Side-chain swaps in a nanobody designed against Escherichia coli CbtA

The nanobody covers a mostly helical patch on CbtA, a cytoskeleton-binding toxin of Escherichia coli. The patch takes in some loop residues and mixes aromatic and aliphatic side chains with polar and charged ones.

Target sequence: MKTLPVLPGQAASSRPSPVEIWQILLSRLLDQHYGLTLNDTPFADERVIEQHIEAGISLCDAVNFLVEKYALVRTDQPGFSACTRSQLINSIDILRARRATGLMTRDNYRTVNNITLGKYPEAK

Starting nanobody: QLQLVESGGGLVQAGGSMRLSCAASGSSSVKVMGWHRQAPGKQRELVAAIMGSLYRYDDSVKGRFTISRDNTKNTVYLQMNSLKVEDTAVYYCARYTFSDPSNSYWGQGTQVTVSS

Here is the predicted structure of the unmutated complex.
């Protein structure tokens, strides 16, 4: 068998699928803010992720539903104000997770933005 | 634009059952939906929510209330069993947008009264 270097035109790993984008970002958000893995949630199952993407559910809504369902507490906030601090994530948290995972490049910015906002695949 | 129309409220005896319905019209899909209730002099509180195949219930209604959805009718249901006088409230259907709470939609509410 010929020894082959990196094949030209094999760029599939540089363009993650919508499910892969959810897996990457959910894993980052759960770990960063709650100390959890994807496997600690129903989103370990790719079909659950697919159903949520097809339903047009934003990534922020998906995480915050879990926060409320499981009474999650953020672990990345030193010191708490008088017990009224929100445990939810916001759009800034999403943007930071995108930066940390390489999902803010000119090649993927628009696609990732649409998927995280629940606009994929309805944006034709 | 999205409209939420609740139905099914009324008067029921304690221990009885009642099903609330919330029909969504005007928008293509119901995404994250739920029910809240507000008793006189109290703050509006979550009762149940549904997102995809996931469910959440307030502890006070677990085992008695069931939220469900019929996507073919764009309708969300709340089945309320073993009703208590404490369940008396105006029940509101909601479509949530956690990423932009100002873009959440509420129904006008339906009165549920549980008599002893």
């Amino acid at each position: 068998m010929k020894t082959l270097p990196v094949l030209p035109g094999q760029a599939a790993s540089s363009r993650p699928s919508p499910v892969e984008i959810w897996q990457i970002l959910l894993s980052r958000l759960l770990d960063q803010h709650y100390g959890l893995t994807l496997n600690d949630t129903p989103f370990a199952d790719e079909r659950v992720i697919e159903q949520h993407i097809e339903a047009g559910i934003s990534l922020c809504d998906a995480v915050n539903f879990l926060v409320e369902k499981y009474a999650l507490v953020r672990t990345d906030q030193p010191g708490f104000s008088a017990c009224t601090r929100s445990q939810l994530i916001n759009s800034i948290d999403i943007l930071r997770a995108r930066r940390a995972t390489g999902l803010m490049t000119r090649d993927n910015y628009r696609t990732v933005n649409n998927i995280t906002l629940g606009k994929y695949p309805e944006a034709k | 634009q999205l409209q939420l129309v609740e139905s099914g409220g009324g008067l029921v005896q304690a221990g009885g059952s009642m099903r609330l319905s919330c029909a969504a019209s005007g928008s293509s899909s119901v995404k994250v939906m739920g029910w809240h209730r507000q008793a006189p002099g109290k703050q509006r509180e979550l009762v149940a929510a549904i997102m995809g195949s996931l469910y959440r219930y307030d502890d006070s209604v677990k085992g008695r209330f069931t939220i469900s959805r019929d996507n073919t009718k764009n309708t969300v249901y709340l089945q309320m069993n073993s009703l208590k006088v404490e369940d008396t409230a105006v029940y509101y259907c909601a479509r949530y947008t956690f990423s932009d709470p100002s873009n959440s939609y509420w129904g006008q509410g339906t009165q549920v009264t549980v008599s002893s």

All structures and outcomes are computed, not measured: each effect comes from comparing how predicted interfaces are rated. Numbering is sequential along each chain and follows no antibody scheme. Every swap is in the binder, and each candidate is built from and compared with the reference, the best design so far. The first reference is the starting nanobody, which cannot be placed reliably on CbtA.

Arg56Asp + Phe98Tyr, in CDR2 and CDR3 respectively, makes little difference to the calculation. The binder's placement remains uncertain, and neither swap is kept.

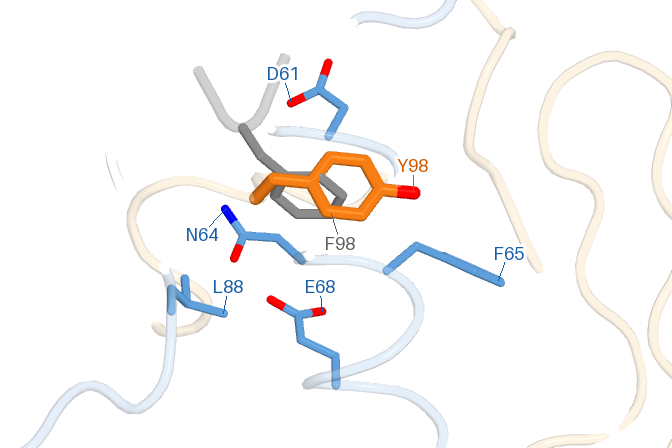
Phe98Tyr, with the old side chain in gray and the new in orange, beside target Asp61, Asn64, Phe65, Glu68 and Leu88 in blue. Here and below, any dashes link polar atoms that lie close in one sampled model; a bond that most other predictions lack is treated as absent in the text.

Val32Ile + Tyr55Thr + Arg56Asp is strongly favored by the calculation and becomes the reference. A defined interface appears, with Ile32 of CDR1 against target Asp61. In CDR2, the backbone of Thr55 hydrogen-bonds to target Lys69, while Asp56 lies against target Phe65 and Lys69. Replacing a positive charge with a negative one beside a lysine plausibly helps, but Arg56Asp did not rescue the previous candidate, so the gain belongs to the set.

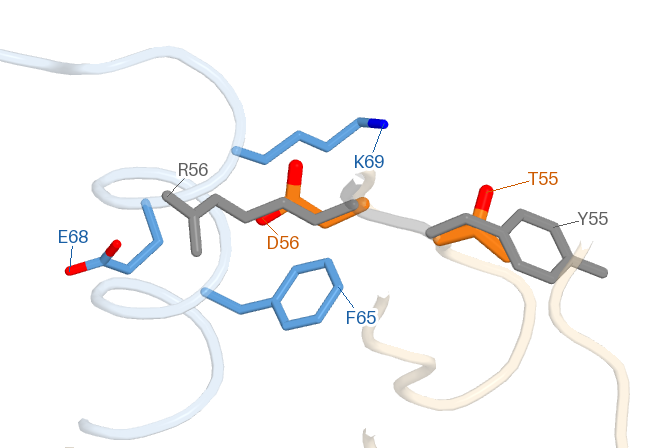
Arg56Asp and Tyr55Thr with target Phe65, Glu68 and Lys69.

The calculation strongly disfavors Thr55Met + Phe98Thr. In the reference, binder Phe98 rests on target Asn64, Phe65 and Glu68 and makes a backbone hydrogen bond to Asp61, whereas this candidate has no dependable placement. Losing the ring may matter, though its effect cannot be separated from that of the longer side chain at 55.

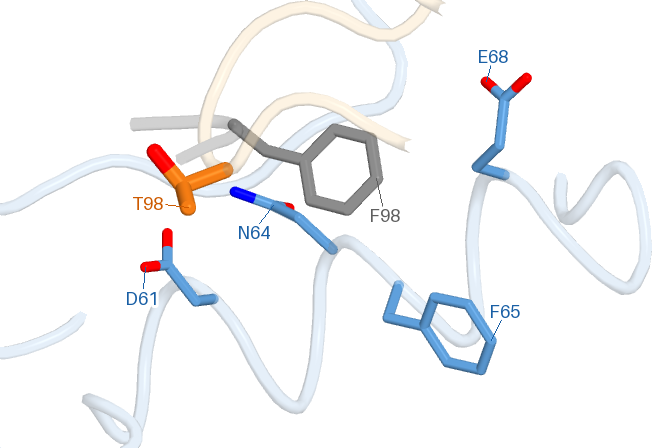
Phe98Thr with target Asp61, Asn64, Phe65 and Glu68.

Leu54Phe + Phe98Tyr is also strongly disfavored, and the complex again becomes uncertain. Leu54 of CDR2 normally sits among target Pro42, Phe43, His52 and Phe65. A rigid ring may fit this largely nonpolar site less well than leucine does.

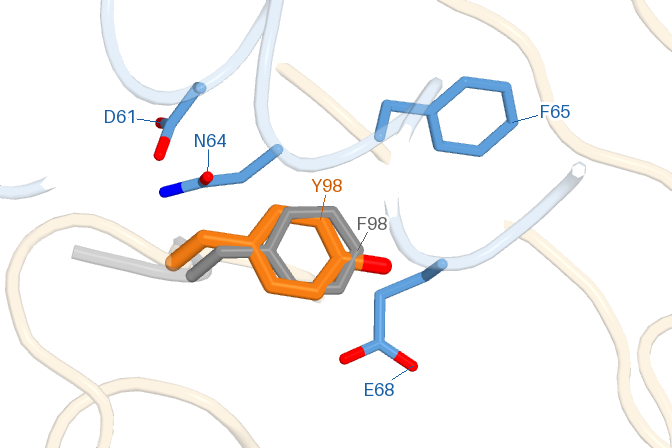
Phe98Tyr with target Asp61, Asn64, Phe65 and Glu68.

Ser53Pro, in CDR2, is disfavored. The serine grazes target Gln51 and His52, and the proline settles against Gln51. Binder Lys31 also gains contact with target Ile57, and binder Ser99 forms hydrogen bonds to target Asp61 and Asn64. These gains do not explain the decline.

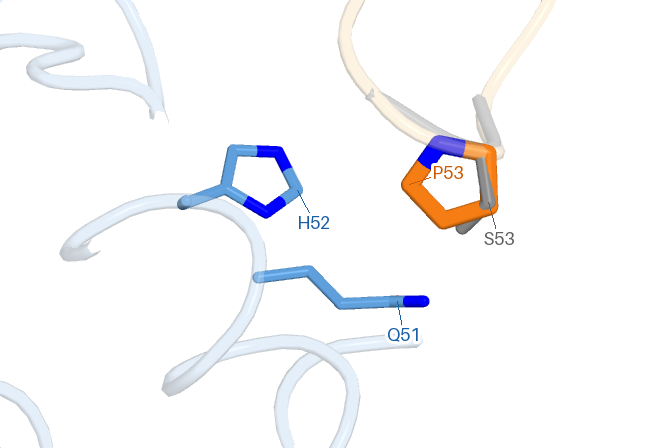
Ser53Pro with target Gln51 and His52.

Ser53Pro + Phe98Tyr is favored, and both swaps enter the reference. Pro53 now meets target Val48, Gln51 and His52, while Tyr98 keeps the contacts of phenylalanine and also leans on target Asp61. Since proline alone is disfavored, tyrosine makes the difference in this background, perhaps because a ring with a hydroxyl suits the polar surroundings of target Phe65. This also points to Leu54Phe as the likelier cause of the earlier loss with Tyr98.

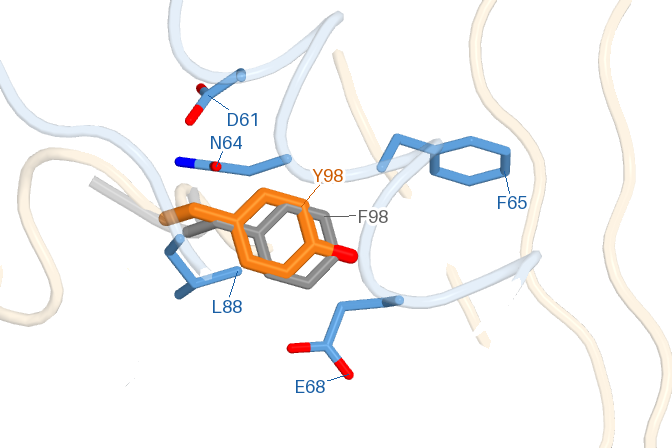
Phe98Tyr with target Asp61, Asn64, Phe65, Glu68 and Leu88.

Met51Phe is strongly disfavored by the calculation. Met51 of CDR2 nestles among target His52, Ile57, Ala62 and Phe65, and with phenylalanine the binder has no reliable position. The site probably accommodates a flexible aliphatic chain more easily than a broad ring.

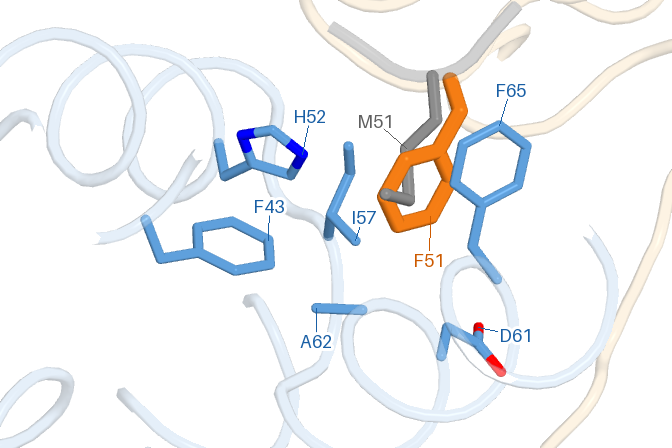
Met51Phe with target Phe43, His52, Ile57, Ala62 and Phe65.

With Thr97Tyr, the result is essentially unchanged, and the reference stands. Either residue at this CDR3 position only brushes target Asp61. New contacts from binder Lys31 to target Ile57, and from the backbone of binder Tyr98 to target Asn64, bring no net benefit.

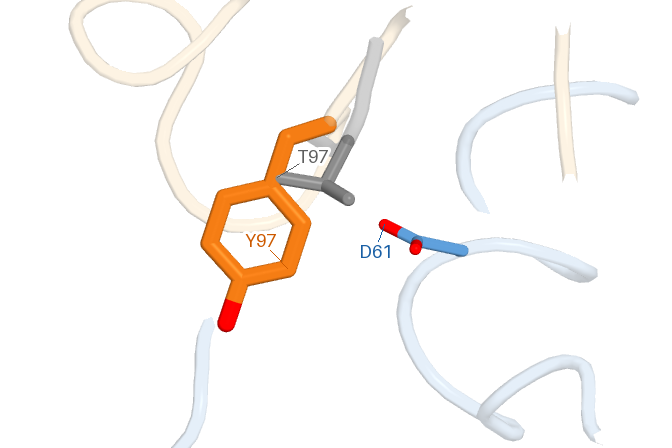
Thr97Tyr with target Asp61.

Lys31Asn, in CDR1, is likewise neutral and is not kept. Lysine touches target Gly56 and hydrogen-bonds to its backbone, whereas asparagine only skims target Ala55 and Ile57. The lost bond may be dispensable, or offset as binder Leu54 reaches target Phe43 and binder Thr97 bonds to target Asp61.

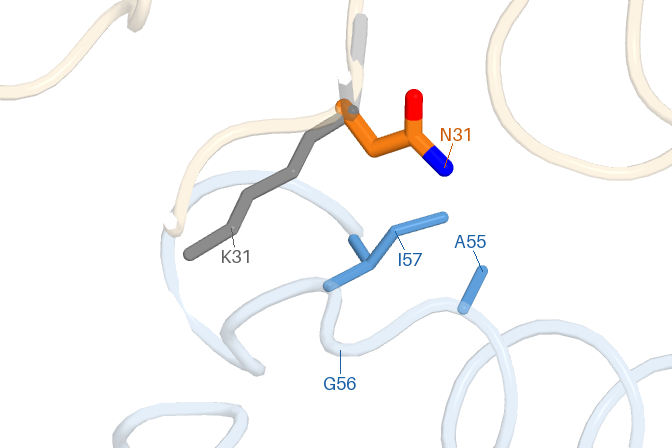
Lys31Asn with target Ala55, Gly56 and Ile57.

Ala49Tyr + Met51Trp is strongly disfavored and leaves the placement unresolved. In the reference, Ala49 of CDR2 lies just within reach of target Phe65, which binder Met51 also contacts. Two large rings probably crowd this area, consistent with Met51Phe.

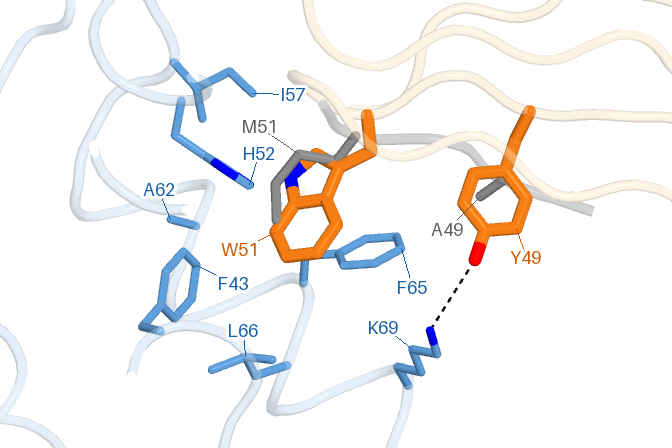
Met51Trp and Ala49Tyr with target Phe43, His52, Ile57, Phe65 and Lys69.

Thr97Lys + Tyr98Ile is disfavored by the calculation. Lys97 forms a salt bridge with target Asp61, and binder Ser99 gains hydrogen bonds to target Asp61 and Asn64. Ile98 keeps the backbone bond but no longer lies against target Asp61 or Glu68, and binder Leu54 loses target Phe65. The added polar contacts apparently do not repay the lost packing.

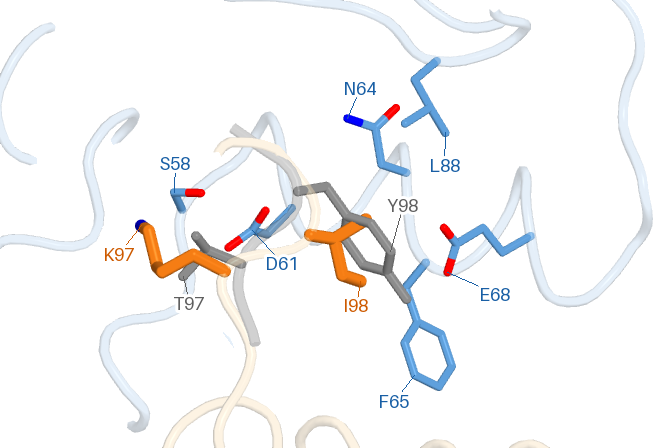
Tyr98Ile and Thr97Lys with target Asp61, Asn64, Phe65 and Glu68.

Tyr96Trp is favored and is carried forward. Neither residue has a lasting contact with the target, so contacts do not explain the gain. An effect on the shape of CDR3 is one possibility.

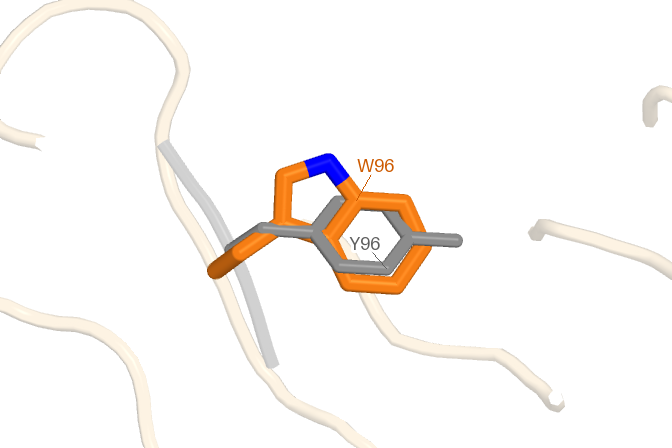
Tyr96Trp, with no target residue near enough to be drawn.

For Met51Thr + Leu54Trp, the calculation is strongly unfavorable. Trp54 adds target Phe43, Val48 and Leu66 to the contacts of leucine, and binder Asp56 gains a salt bridge to target Lys69. However, Thr51 retains only target Phe65, giving up His52, Ile57 and Ala62, and binder Ser99 loses its contacts with target Cys60 and Asp61. An underfilled site at 51, excess bulk at 54, or both could be responsible.

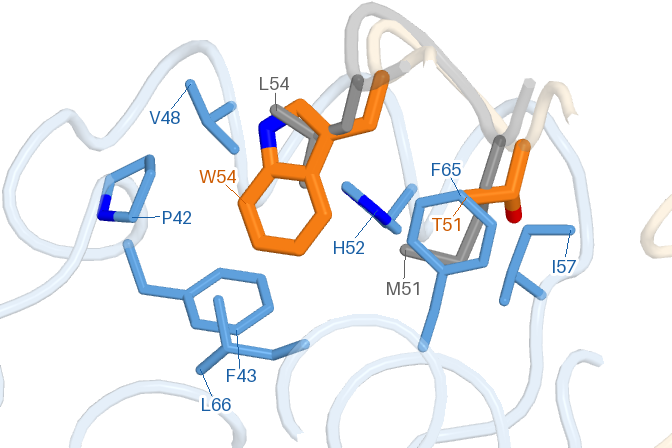
Leu54Trp and Met51Thr with target Pro42, Phe43, Val48, His52, Ile57, Phe65 and Leu66.

Lys31Thr + Asp56Leu + Tyr98Ser comes out about level with the reference and is not adopted. Thr31 trades the bond to target Gly56 for contact with Ile57, and Leu56 spans target Phe65, Glu68 and Lys69. Ser98 gives up target Phe65 and Glu68 but adds hydrogen bonds to Asp61 and Asn64. Target Asp61 also gains a bond from binder Thr97 and loses one from binder Ser99. In this combination, polar contacts may compensate for the missing ring.

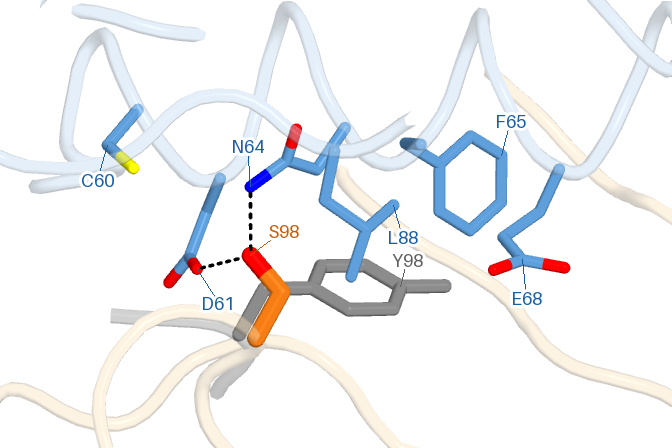
Tyr98Ser with target Asp61, Asn64, Phe65 and Glu68.

Val30Ser + Met51Leu is favored by the calculation, giving a new reference. Position 30 in CDR1 has no persistent target contact before or after. Leu51 keeps target Ile57 and Phe65 and exchanges His52 and Ala62 for Asp61, while binder Ser99 eases away from target Cys60. A branched aliphatic chain may suit this site, but neither swap is tested alone.

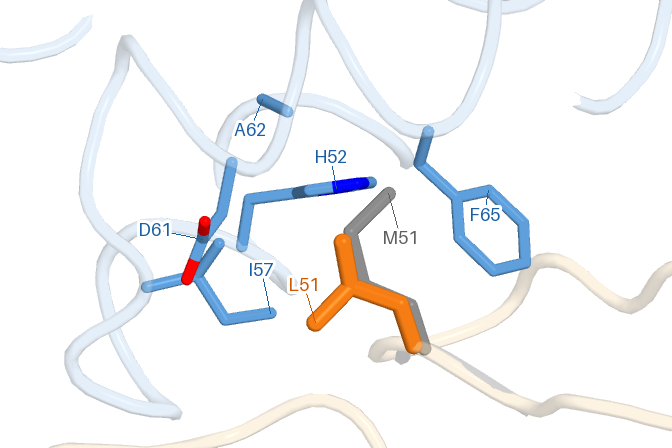
Met51Leu with target His52, Ile57, Asp61, Ala62 and Phe65.

Thr97Ser has no appreciable effect, so threonine stays. Both residues carry a hydroxyl, and both hydrogen-bond to target Asp61. Binder Ser99 gains bonds to target Asp61 and Asn64, possibly balancing contacts with Asp61 lost by binder Ile32, Leu51 and the Tyr98 backbone.

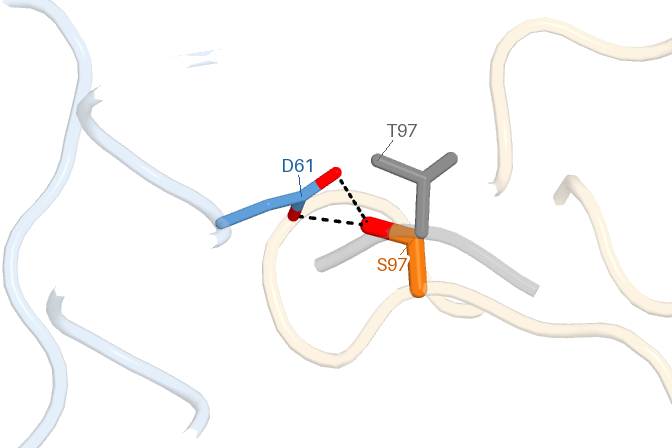
Thr97Ser with target Asp61.

Ser99Val, in CDR3, is neither favored nor disfavored and is left out. Serine makes only glancing contact with target Ser58, Cys60 and Asp61, whereas valine rests on Cys60 and bonds through its backbone to Asp61. Binder Tyr98 reaches target Leu88, but binder Ile32 loses target Asp61, and the changes seem to cancel.

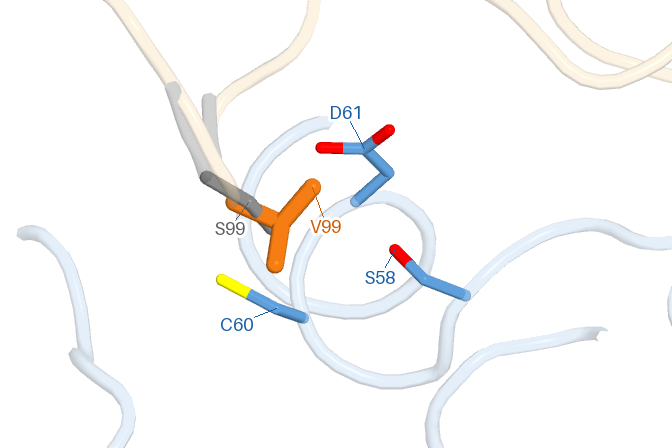
Ser99Val with target Ser58, Cys60 and Asp61.

The best design overall carries Val30Ser + Val32Ile + Met51Leu + Ser53Pro + Tyr55Thr + Arg56Asp + Tyr96Trp + Phe98Tyr. It is strongly favored over the starting nanobody, and its interface is predicted with confidence.

Final nanobody: QLQLVESGGGLVQAGGSMRLSCAASGSSSSKIMGWHRQAPGKQRELVAAILGPLTDYDDSVKGRFTISRDNTKNTVYLQMNSLKVEDTAVYYCARWTYSDPSNSYWGQGTQVTVSS

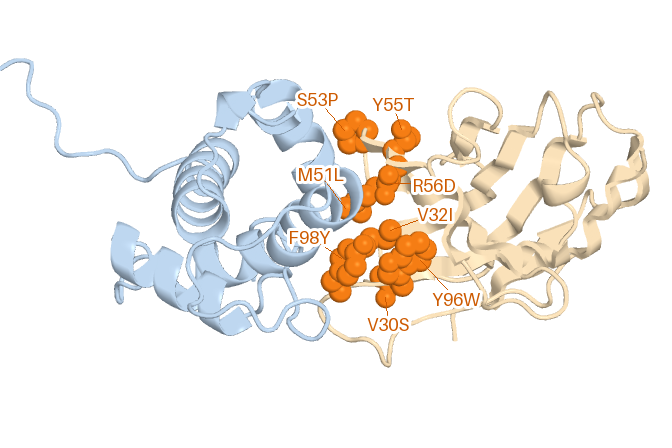
The final complex, with CbtA in pale blue, the nanobody in pale orange and the side chains that differ from the start as orange spheres.

The predictions favor a binder that surrounds target Phe65 and engages the neighboring Asp61. Binder Ile32, Ala49, Leu51, Leu54, Asp56 and Tyr98 all meet Phe65, while Thr97 and the Tyr98 backbone hydrogen-bond to Asp61. To one side, binder Thr55 and Asp56 contact target Lys69. The favored pattern has medium-sized aliphatic side chains at binder positions 51 and 54, a small one at 49, and tyrosine at 98 together with proline at 53. Tryptophan at 96 is favored despite lacking a steady target contact, and positions 31, 97 and 99 tolerate the single swaps tried.

The predictions argue against an aromatic ring at 51, and against Pro53 while 98 is still phenylalanine. On evidence from paired swaps only, they also discourage rings at 49 or 54, threonine at 51, and threonine or isoleucine at 98, although serine at 98 is tolerated in one combination. An extra salt bridge or hydrogen bond is not enough to make a candidate favored, particularly when packing on this patch is lost.